The target was a BrnT family toxin from Treponema.

Target sequence: MEWDKAKNELNIRKHGISFDEASEIFNDPNLIEFFDSAHSTECEARYICYGVTSKYLVLAVVYTDRCGNIRLISARKASGKERDIYYDRLRAIYNSL

Starting minibinder sequence: SLADEAKANVKDIKENPEGDPDAEAKIGHELRDVLAAESPEGRKIAMKFLIEITMAMNEKADQ

Structure prediction before any mutation:
Amino acid sequence: MEWDKAKNELNIRKHGISFDEASEIFNDPNLIEFFDSAHSTECEARYICYGVTSKYLVLAVVYTDRCGNIRLISARKASGKERDIYYDRLRAIYNSL
Amino acid sequence: SLADEAKANVKDIKENPEGDPDAEAKIGHELRDVLAAESPEGRKIAMKFLIEITMAMNEKADQ
């Protein structure tokens, strides 16, 4: 997993979230991932995902995937609507148990 | 009981906006440890309260 140092610094200024913190969501077993067809190319897939940090903060993280190389592009706190999508996934897991 | 303890912890998180986020996150991690355990009943209880604690911590972060 990799990122541009300048983008990380910008993301901290804009959103108060470092890419080190954002990378924690990839340890979330309940991560939800959406393909961003509008910004994807045949050579580089772009995704928007929702997951929690080690502090249980739900983030919205944008990343690209180029042949298994994940590159973080932006990270911010999830909106209320985005958090509801994440909670609904957790509720589905609960209902299946 | 796990359910009683988890319910009290969720209440404390919701009612204490100045609570320590690290202590609150530790409760979430303890619930995840239960989810990794083999007990089906324990997993369902842990999942229920993991949802509630996650929601409470994110609502506080909005303030």

Nothing was measured in the laboratory; all structures and effects on binding are computed predictions.

## Variant 1: position 12

For the binder mutation aspartate 12 to glutamate, the model expected binding to hold. This position in helix 1 made no lasting contact with the target with either acidic side chain. The starting sequence remained the working design.

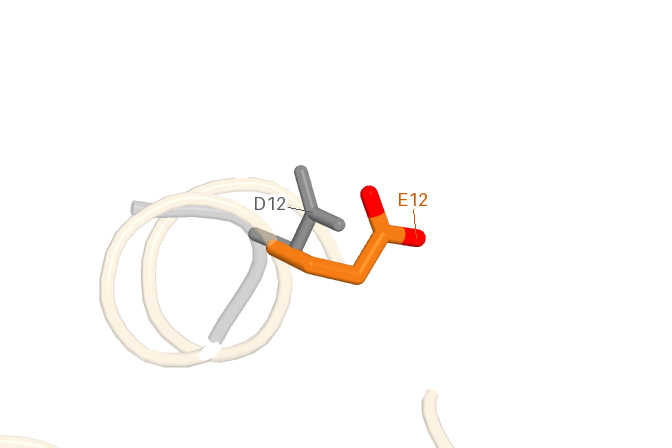
Aspartate 12 to glutamate, with the old side chain in gray and the new in orange; target residues, blue in other close-ups, are too distant to appear. In every panel, a dashed line is a polar contact in that particular model; some don't hold up in repeat predictions, and the text doesn't count them.

## Variant 2: position 54

Our model suggested that threonine 54 to arginine severely hindered recognition of the target, and the mutation was dropped. The threonine, in helix 3, had grazed target Val52, Tyr56, Val58, Tyr86 and Tyr87. The variant could not be placed reliably, but a long, charged side chain probably suited this largely hydrophobic patch poorly.

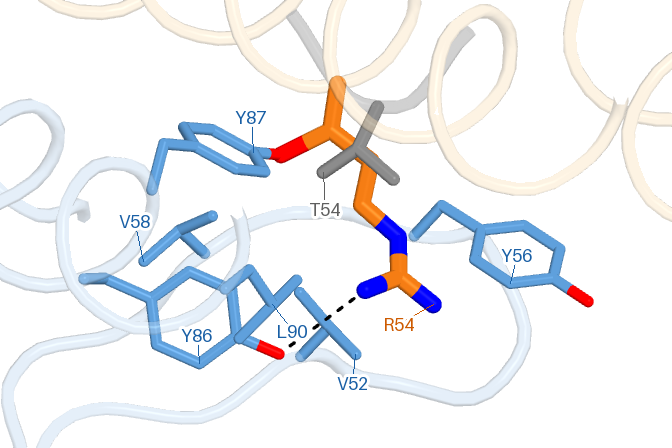
Threonine 54 to arginine, with target Val52, Tyr56, Tyr86 and Tyr87.

## Variant 3: position 43

With arginine 43 changed to lysine, predicted affinity stayed level with the working design, which was retained. The arginine in helix 3 had rested against target Leu97, whereas lysine only brushed it, suggesting that this contact contributed little.

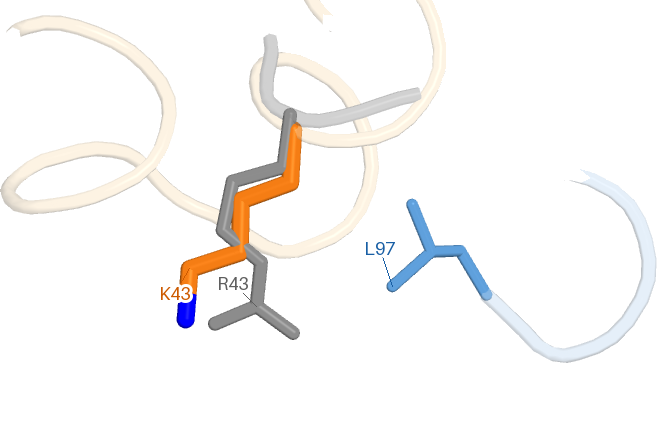
Arginine 43 to lysine, beside target Leu97.

## Variant 4: position 44

In the lysine 44 to aspartate variant, modelled binding was weaker, and the mutation was discarded. The lysine in helix 3 had packed against target Tyr94 and Leu97 and hydrogen-bonded to their backbone. Aspartate, shorter and unable to donate such bonds, kept only the Tyr94 packing. Binder Met47 also lost target Ile93 and Leu97, and binder Lys48 lost Tyr94, which apparently outweighed new packing between binder Thr54 and target Tyr87.

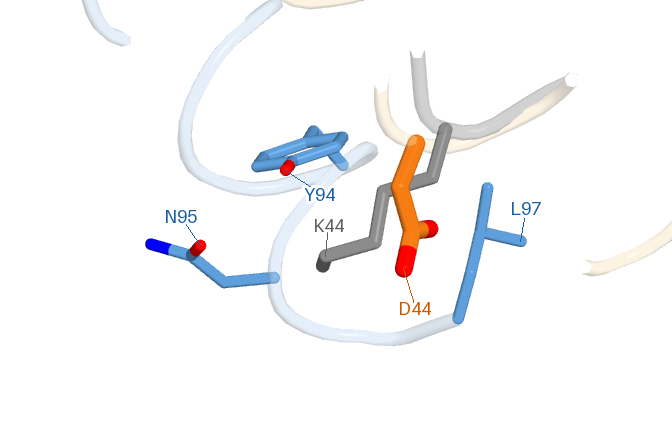
Lysine 44 to aspartate, with target Tyr94, Asn95 and Leu97.

## Variant 5: positions 28 and 44

The binder bearing glycine 28 to aspartate and lysine 44 to alanine was predicted to underperform the working design. Position 28, in helix 2, lost its backbone hydrogen bond to target Tyr56. Alanine still packed against target Tyr94 and Leu97 but formed no hydrogen bonds with them. The salt bridge from binder Asp22 to target Lys55 also disappeared. Either mutation could have been responsible, and neither was kept.

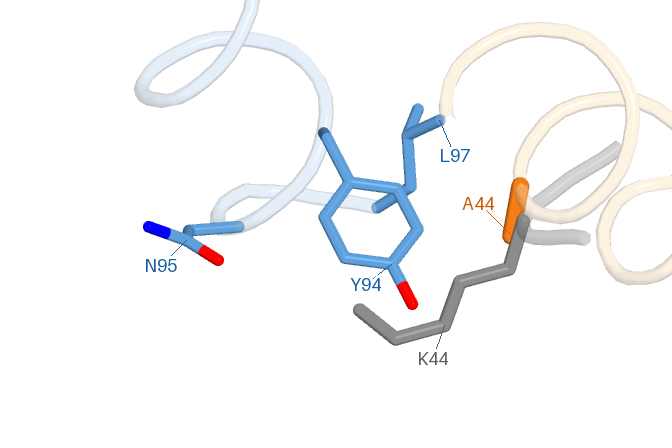
Lysine 44 to alanine, with target Tyr94, Asn95 and Leu97.

## Variant 6: positions 32 and 54

Under arginine 32 to proline and threonine 54 to isoleucine, computed affinity went down, so the pair was set aside. Isoleucine settled against target Val52, Tyr56, Tyr86 and Tyr87. Proline, however, gave up the arginine's salt bridge to target Asp28 and its hydrogen bond and packing with Tyr56. Because proline lacks a backbone amide hydrogen, it may also have disturbed helix 2.

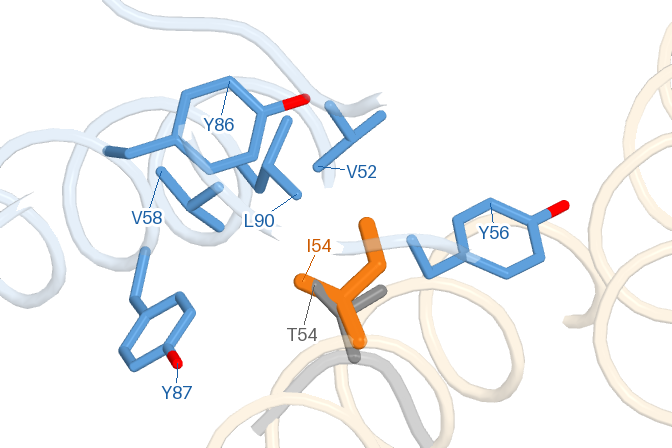
Threonine 54 to isoleucine, with target Val52, Tyr56, Tyr86 and Tyr87.

## Variant 7: position 58

For asparagine 58 to glutamine, the model expected little change in binding, and the working design stood. The asparagine in helix 3 had hydrogen-bonded to the backbone of target Tyr56 and Val58 and packed against Leu57 and Arg83. The longer amide preserved the Val58 bond and the Arg83 packing, which seemed sufficient.

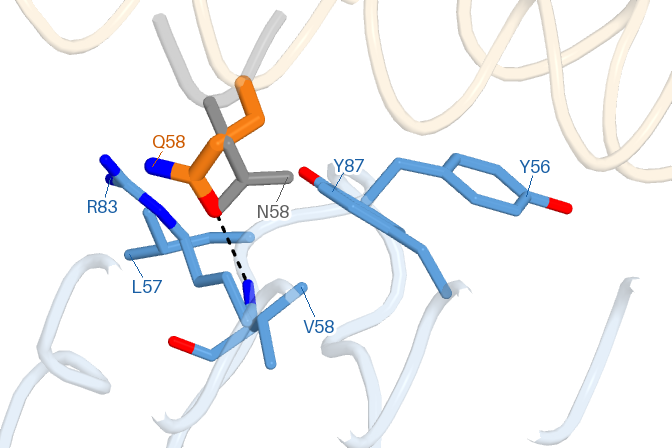
Asparagine 58 to glutamine, with target Tyr56, Leu57, Val58 and Arg83.

## Variant 8: positions 24 and 54

Our model suggested that glutamate 24 to glutamine together with threonine 54 to isoleucine greatly enhanced recognition. Isoleucine packed against target Tyr56, Tyr86 and Tyr87, plausibly matching these aromatic rings better than the smaller, polar threonine. Position 24, in helix 2, shed a negative charge but had no stable target contact before or after. Binder Pro21 replaced Ala25 against target Lys55. The contributions of the mutations could not be separated here, and both entered the working design.

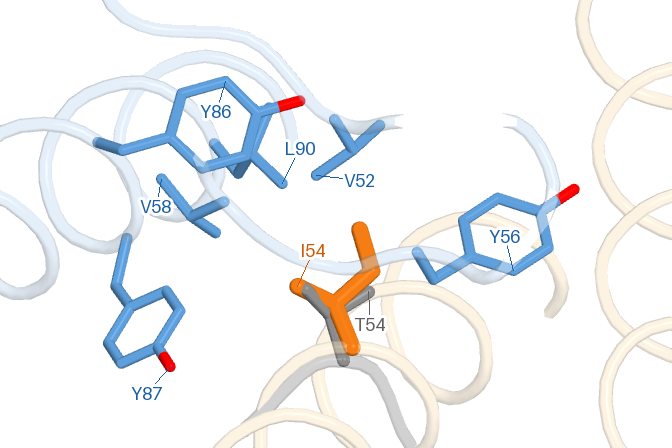
Threonine 54 to isoleucine, among target Tyr56, Tyr86, Tyr87 and Leu90.

## Variant 9: position 25

The predicted affinity of the alanine 25 to methionine variant sank below that of the new working design, so alanine stayed. Methionine, in helix 2, kept contact with target Tyr56 and added Lys55. However, binder Pro21 lost target Lys55, binder His29 lost its hydrogen bond to target Ser54, and binder Ile54 lost target Tyr87. The extra bulk may have displaced its neighbours.

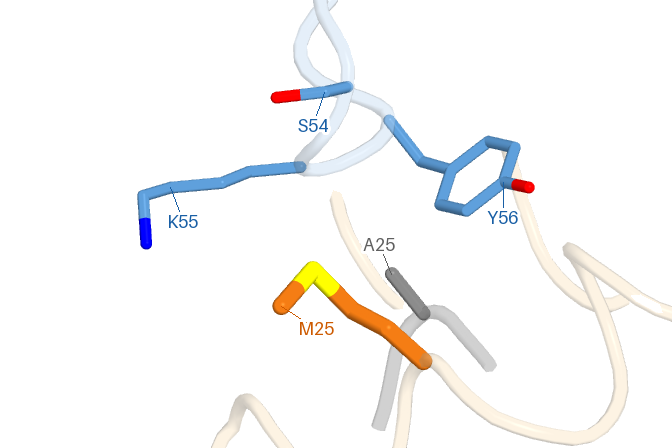
Alanine 25 to methionine, with target Ser54, Lys55 and Tyr56.

## Variant 10: positions 32 and 44

The binder bearing arginine 32 to tyrosine and lysine 44 to tryptophan performed like the working design in the model and was not adopted. Tyrosine made no persistent contact, forfeiting the salt bridge to target Asp28. Tryptophan lay against target Tyr94 and Leu97 without the lysine's hydrogen bond. New packing elsewhere, including binder Ile53 against target Tyr56, may have offset these losses.

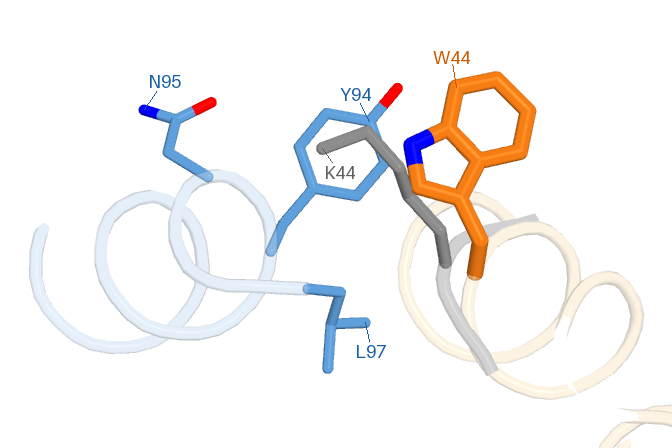
Lysine 44 to tryptophan, with target Tyr94, Asn95 and Leu97.

## Variant 11: position 57

Under methionine 57 to valine, computed affinity fell sharply, and the mutation was rejected. Methionine had reached from helix 3 to pack against target Tyr56, whereas valine only skimmed Lys55, Tyr56 and Leu57. Binder Ala25 also lost target Tyr56, and binder Ile54 lost target Tyr87. The short, branched valine probably lacked the reach this site needed, and it is also less favorable in a helix.

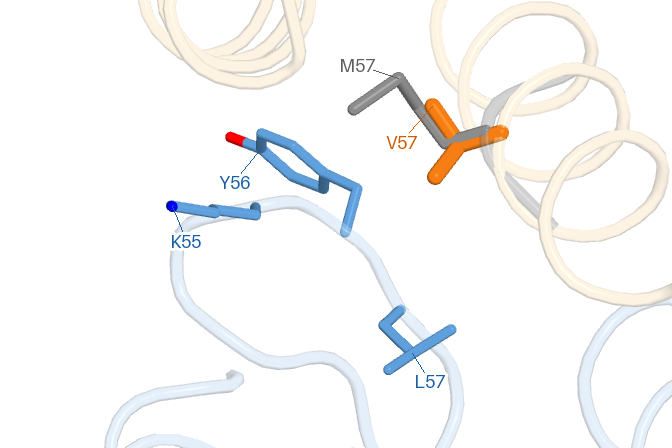
Methionine 57 to valine, with target Lys55, Tyr56 and Leu57.

## Variant 12: positions 44 and 58

For lysine 44 to leucine with asparagine 58 to glutamate, the model expected a steep fall in binding. Leucine lost target Tyr94 and Leu97 and only grazed Asn95. Glutamate kept a hydrogen bond to the backbone of target Val58 but lost the one to Tyr56, consistent with a carboxylate lacking the amide's donor group. Contacts shifted in helix 2 as well, so the cost could not be assigned to one site. Neither mutation was carried forward.

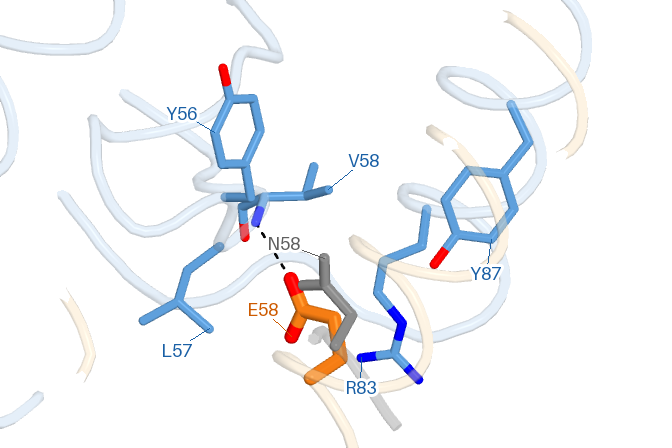
Asparagine 58 to glutamate, with target Tyr56, Leu57, Val58 and Arg83.

## Variant 13: positions 25 and 32

Our model suggested that alanine 25 to leucine with arginine 32 to leucine strongly hindered recognition, and both were dropped. Binder Leu25 added packing against target Lys55, while Leu32 lost the arginine's contacts with target Asp28 and Tyr56. The backbones of binder Gly28 and His29 no longer hydrogen-bonded to Tyr56. Crowding at position 25, as suspected for methionine, was a possible cause, although this pair alone could not establish it.

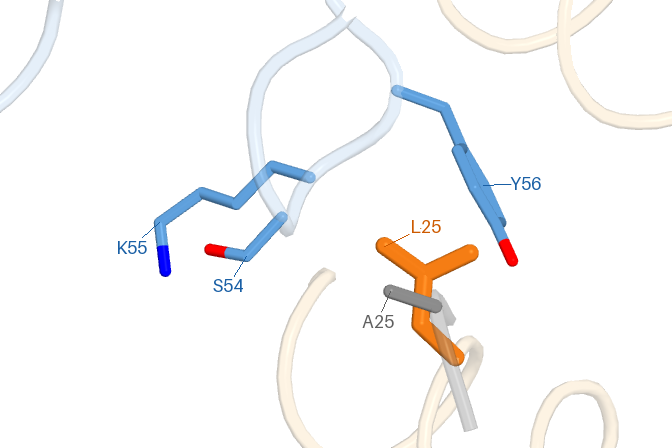
Alanine 25 to leucine, with target Ser54, Lys55 and Tyr56.

## Variant 14: position 21

In the proline 21 to serine variant, modelled binding was stronger, and the mutation joined the working design. Both residues packed against target Lys55, and the only new contact was a distant hydrogen bond from the backbone of binder Asn58 to target Arg83. Serine may have allowed helix 2 to adjust, but the local contacts did not explain the gain.

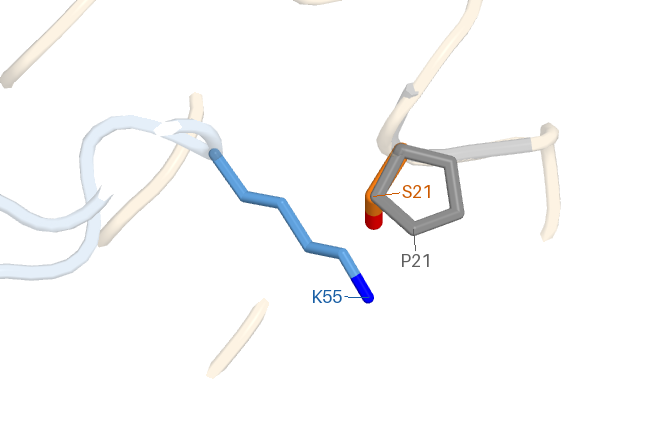
Proline 21 to serine, beside target Lys55.

## Variant 15: position 32

The binder bearing arginine 32 to leucine was predicted to outperform the working design and replaced it. Leucine gave up the salt bridge to target Asp28 and only brushed Tyr56, and binder Gly28 lost its hydrogen bond to that tyrosine. In exchange, binder Asp22 and Ala25 packed against target Lys55 in place of Ser21, and binder Ile53 reached Tyr56. The benefit may have come from this resettling. The result also pointed toward Leu25 as the liability in variant 13, although the background differed at position 21.

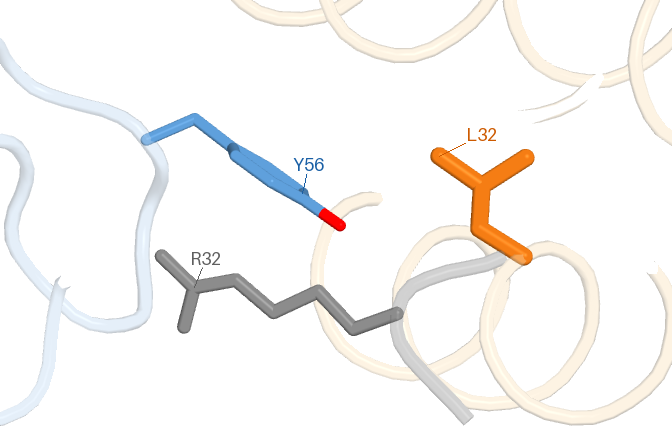
Arginine 32 to leucine near target Tyr56, with the old binder superimposed on the new pose.

## Variant 16: position 54

Under isoleucine 54 to threonine, computed affinity held steady, and isoleucine was retained. Isoleucine had contacted target Val52, Tyr56, Tyr86 and Tyr87, of which threonine kept only Tyr87. New packing elsewhere, including binder Leu32 against target Tyr56 and binder Leu50 against target Leu90, may have compensated. This reversion cautioned against crediting isoleucine alone for the gain in variant 8.

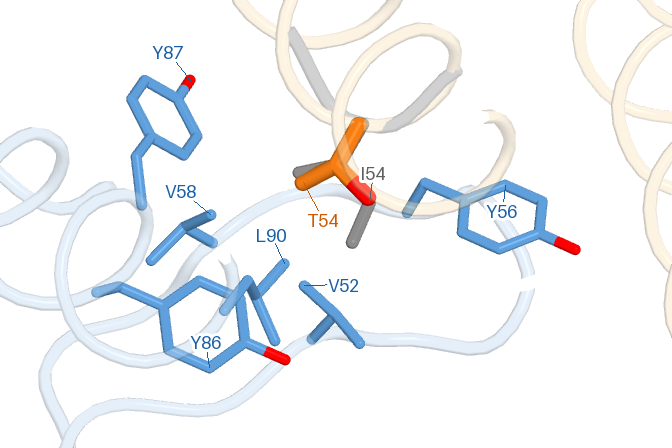
Isoleucine 54 to threonine, with target Val52, Tyr56, Tyr86 and Tyr87.

## Variant 17: position 29

The predicted affinity of the histidine 29 to phenylalanine variant sank far below that of the working design, and histidine was kept. Phenylalanine, in helix 2, packed against target Ser54 and Tyr56, and its backbone still hydrogen-bonded to Tyr56. Its nonpolar ring, however, could not reproduce the histidine's hydrogen bonds to Tyr56 and the Ser54 backbone. Aromatic packing alone appeared insufficient here.

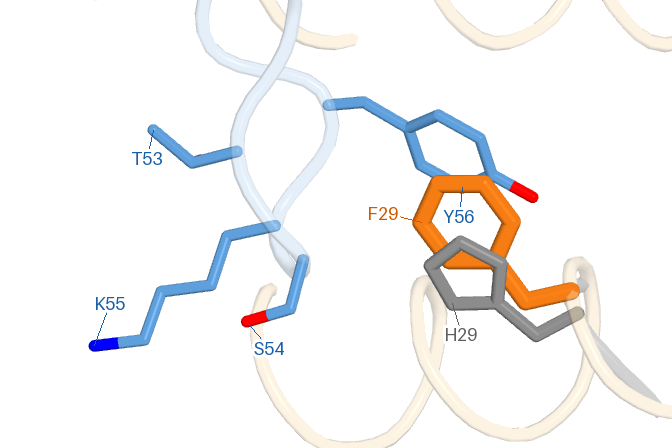
Histidine 29 to phenylalanine, with target Thr53, Ser54, Lys55 and Tyr56.

## Final design and target preferences

The best design was variant 15, which combined proline 21 to serine, glutamate 24 to glutamine, arginine 32 to leucine and threonine 54 to isoleucine. It was predicted to bind far better than the starting design, and its interface was modelled with confidence.

Final sequence: SLADEAKANVKDIKENPEGDSDAQAKIGHELLDVLAAESPEGRKIAMKFLIEIIMAMNEKADQ

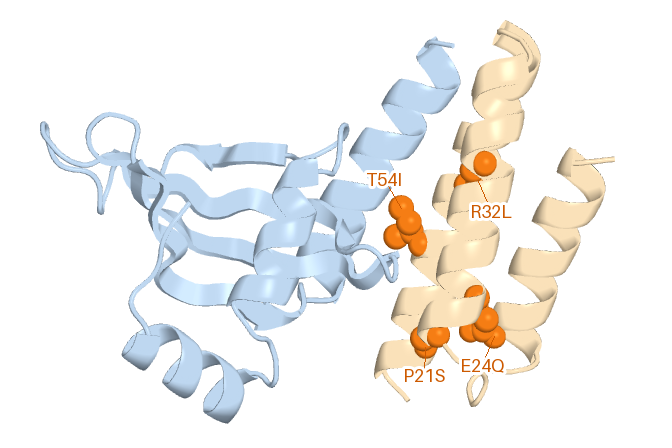
The final complex, with the target in pale blue, the binder in pale orange and side chains that differ from the start as orange spheres.

The predictions favored a binder that surrounded target Tyr56, using Ala25 and His29 from helix 2 and Leu50, Ile53, Ile54 and Met57 from helix 3. Binder Lys44, Met47, Lys48, Ile51 and Met55 covered the mostly helical target stretch from Tyr87 to Leu97. Binder Asp22 and Asp62 formed salt bridges with target Lys55 and Arg83, respectively, although neither position was varied.

Among the binder positions tested, the model favored a small residue at 25, a hydrogen-bonding histidine at 29, a long, flexible hydrophobic side chain at 57 and an amide at 58. It preferred serine to proline at 21, and leucine to a salt-bridging arginine at 32. Position 54 accepted isoleucine or threonine in the final background, while the role of Gln24 remained unresolved. The predictions argued against arginine at 54, aspartate at 44, valine at 57, phenylalanine at 29 and added bulk at 25. Aspartate at 28, proline at 32 and glutamate at 58 were also suspect, but only on the evidence of paired mutations.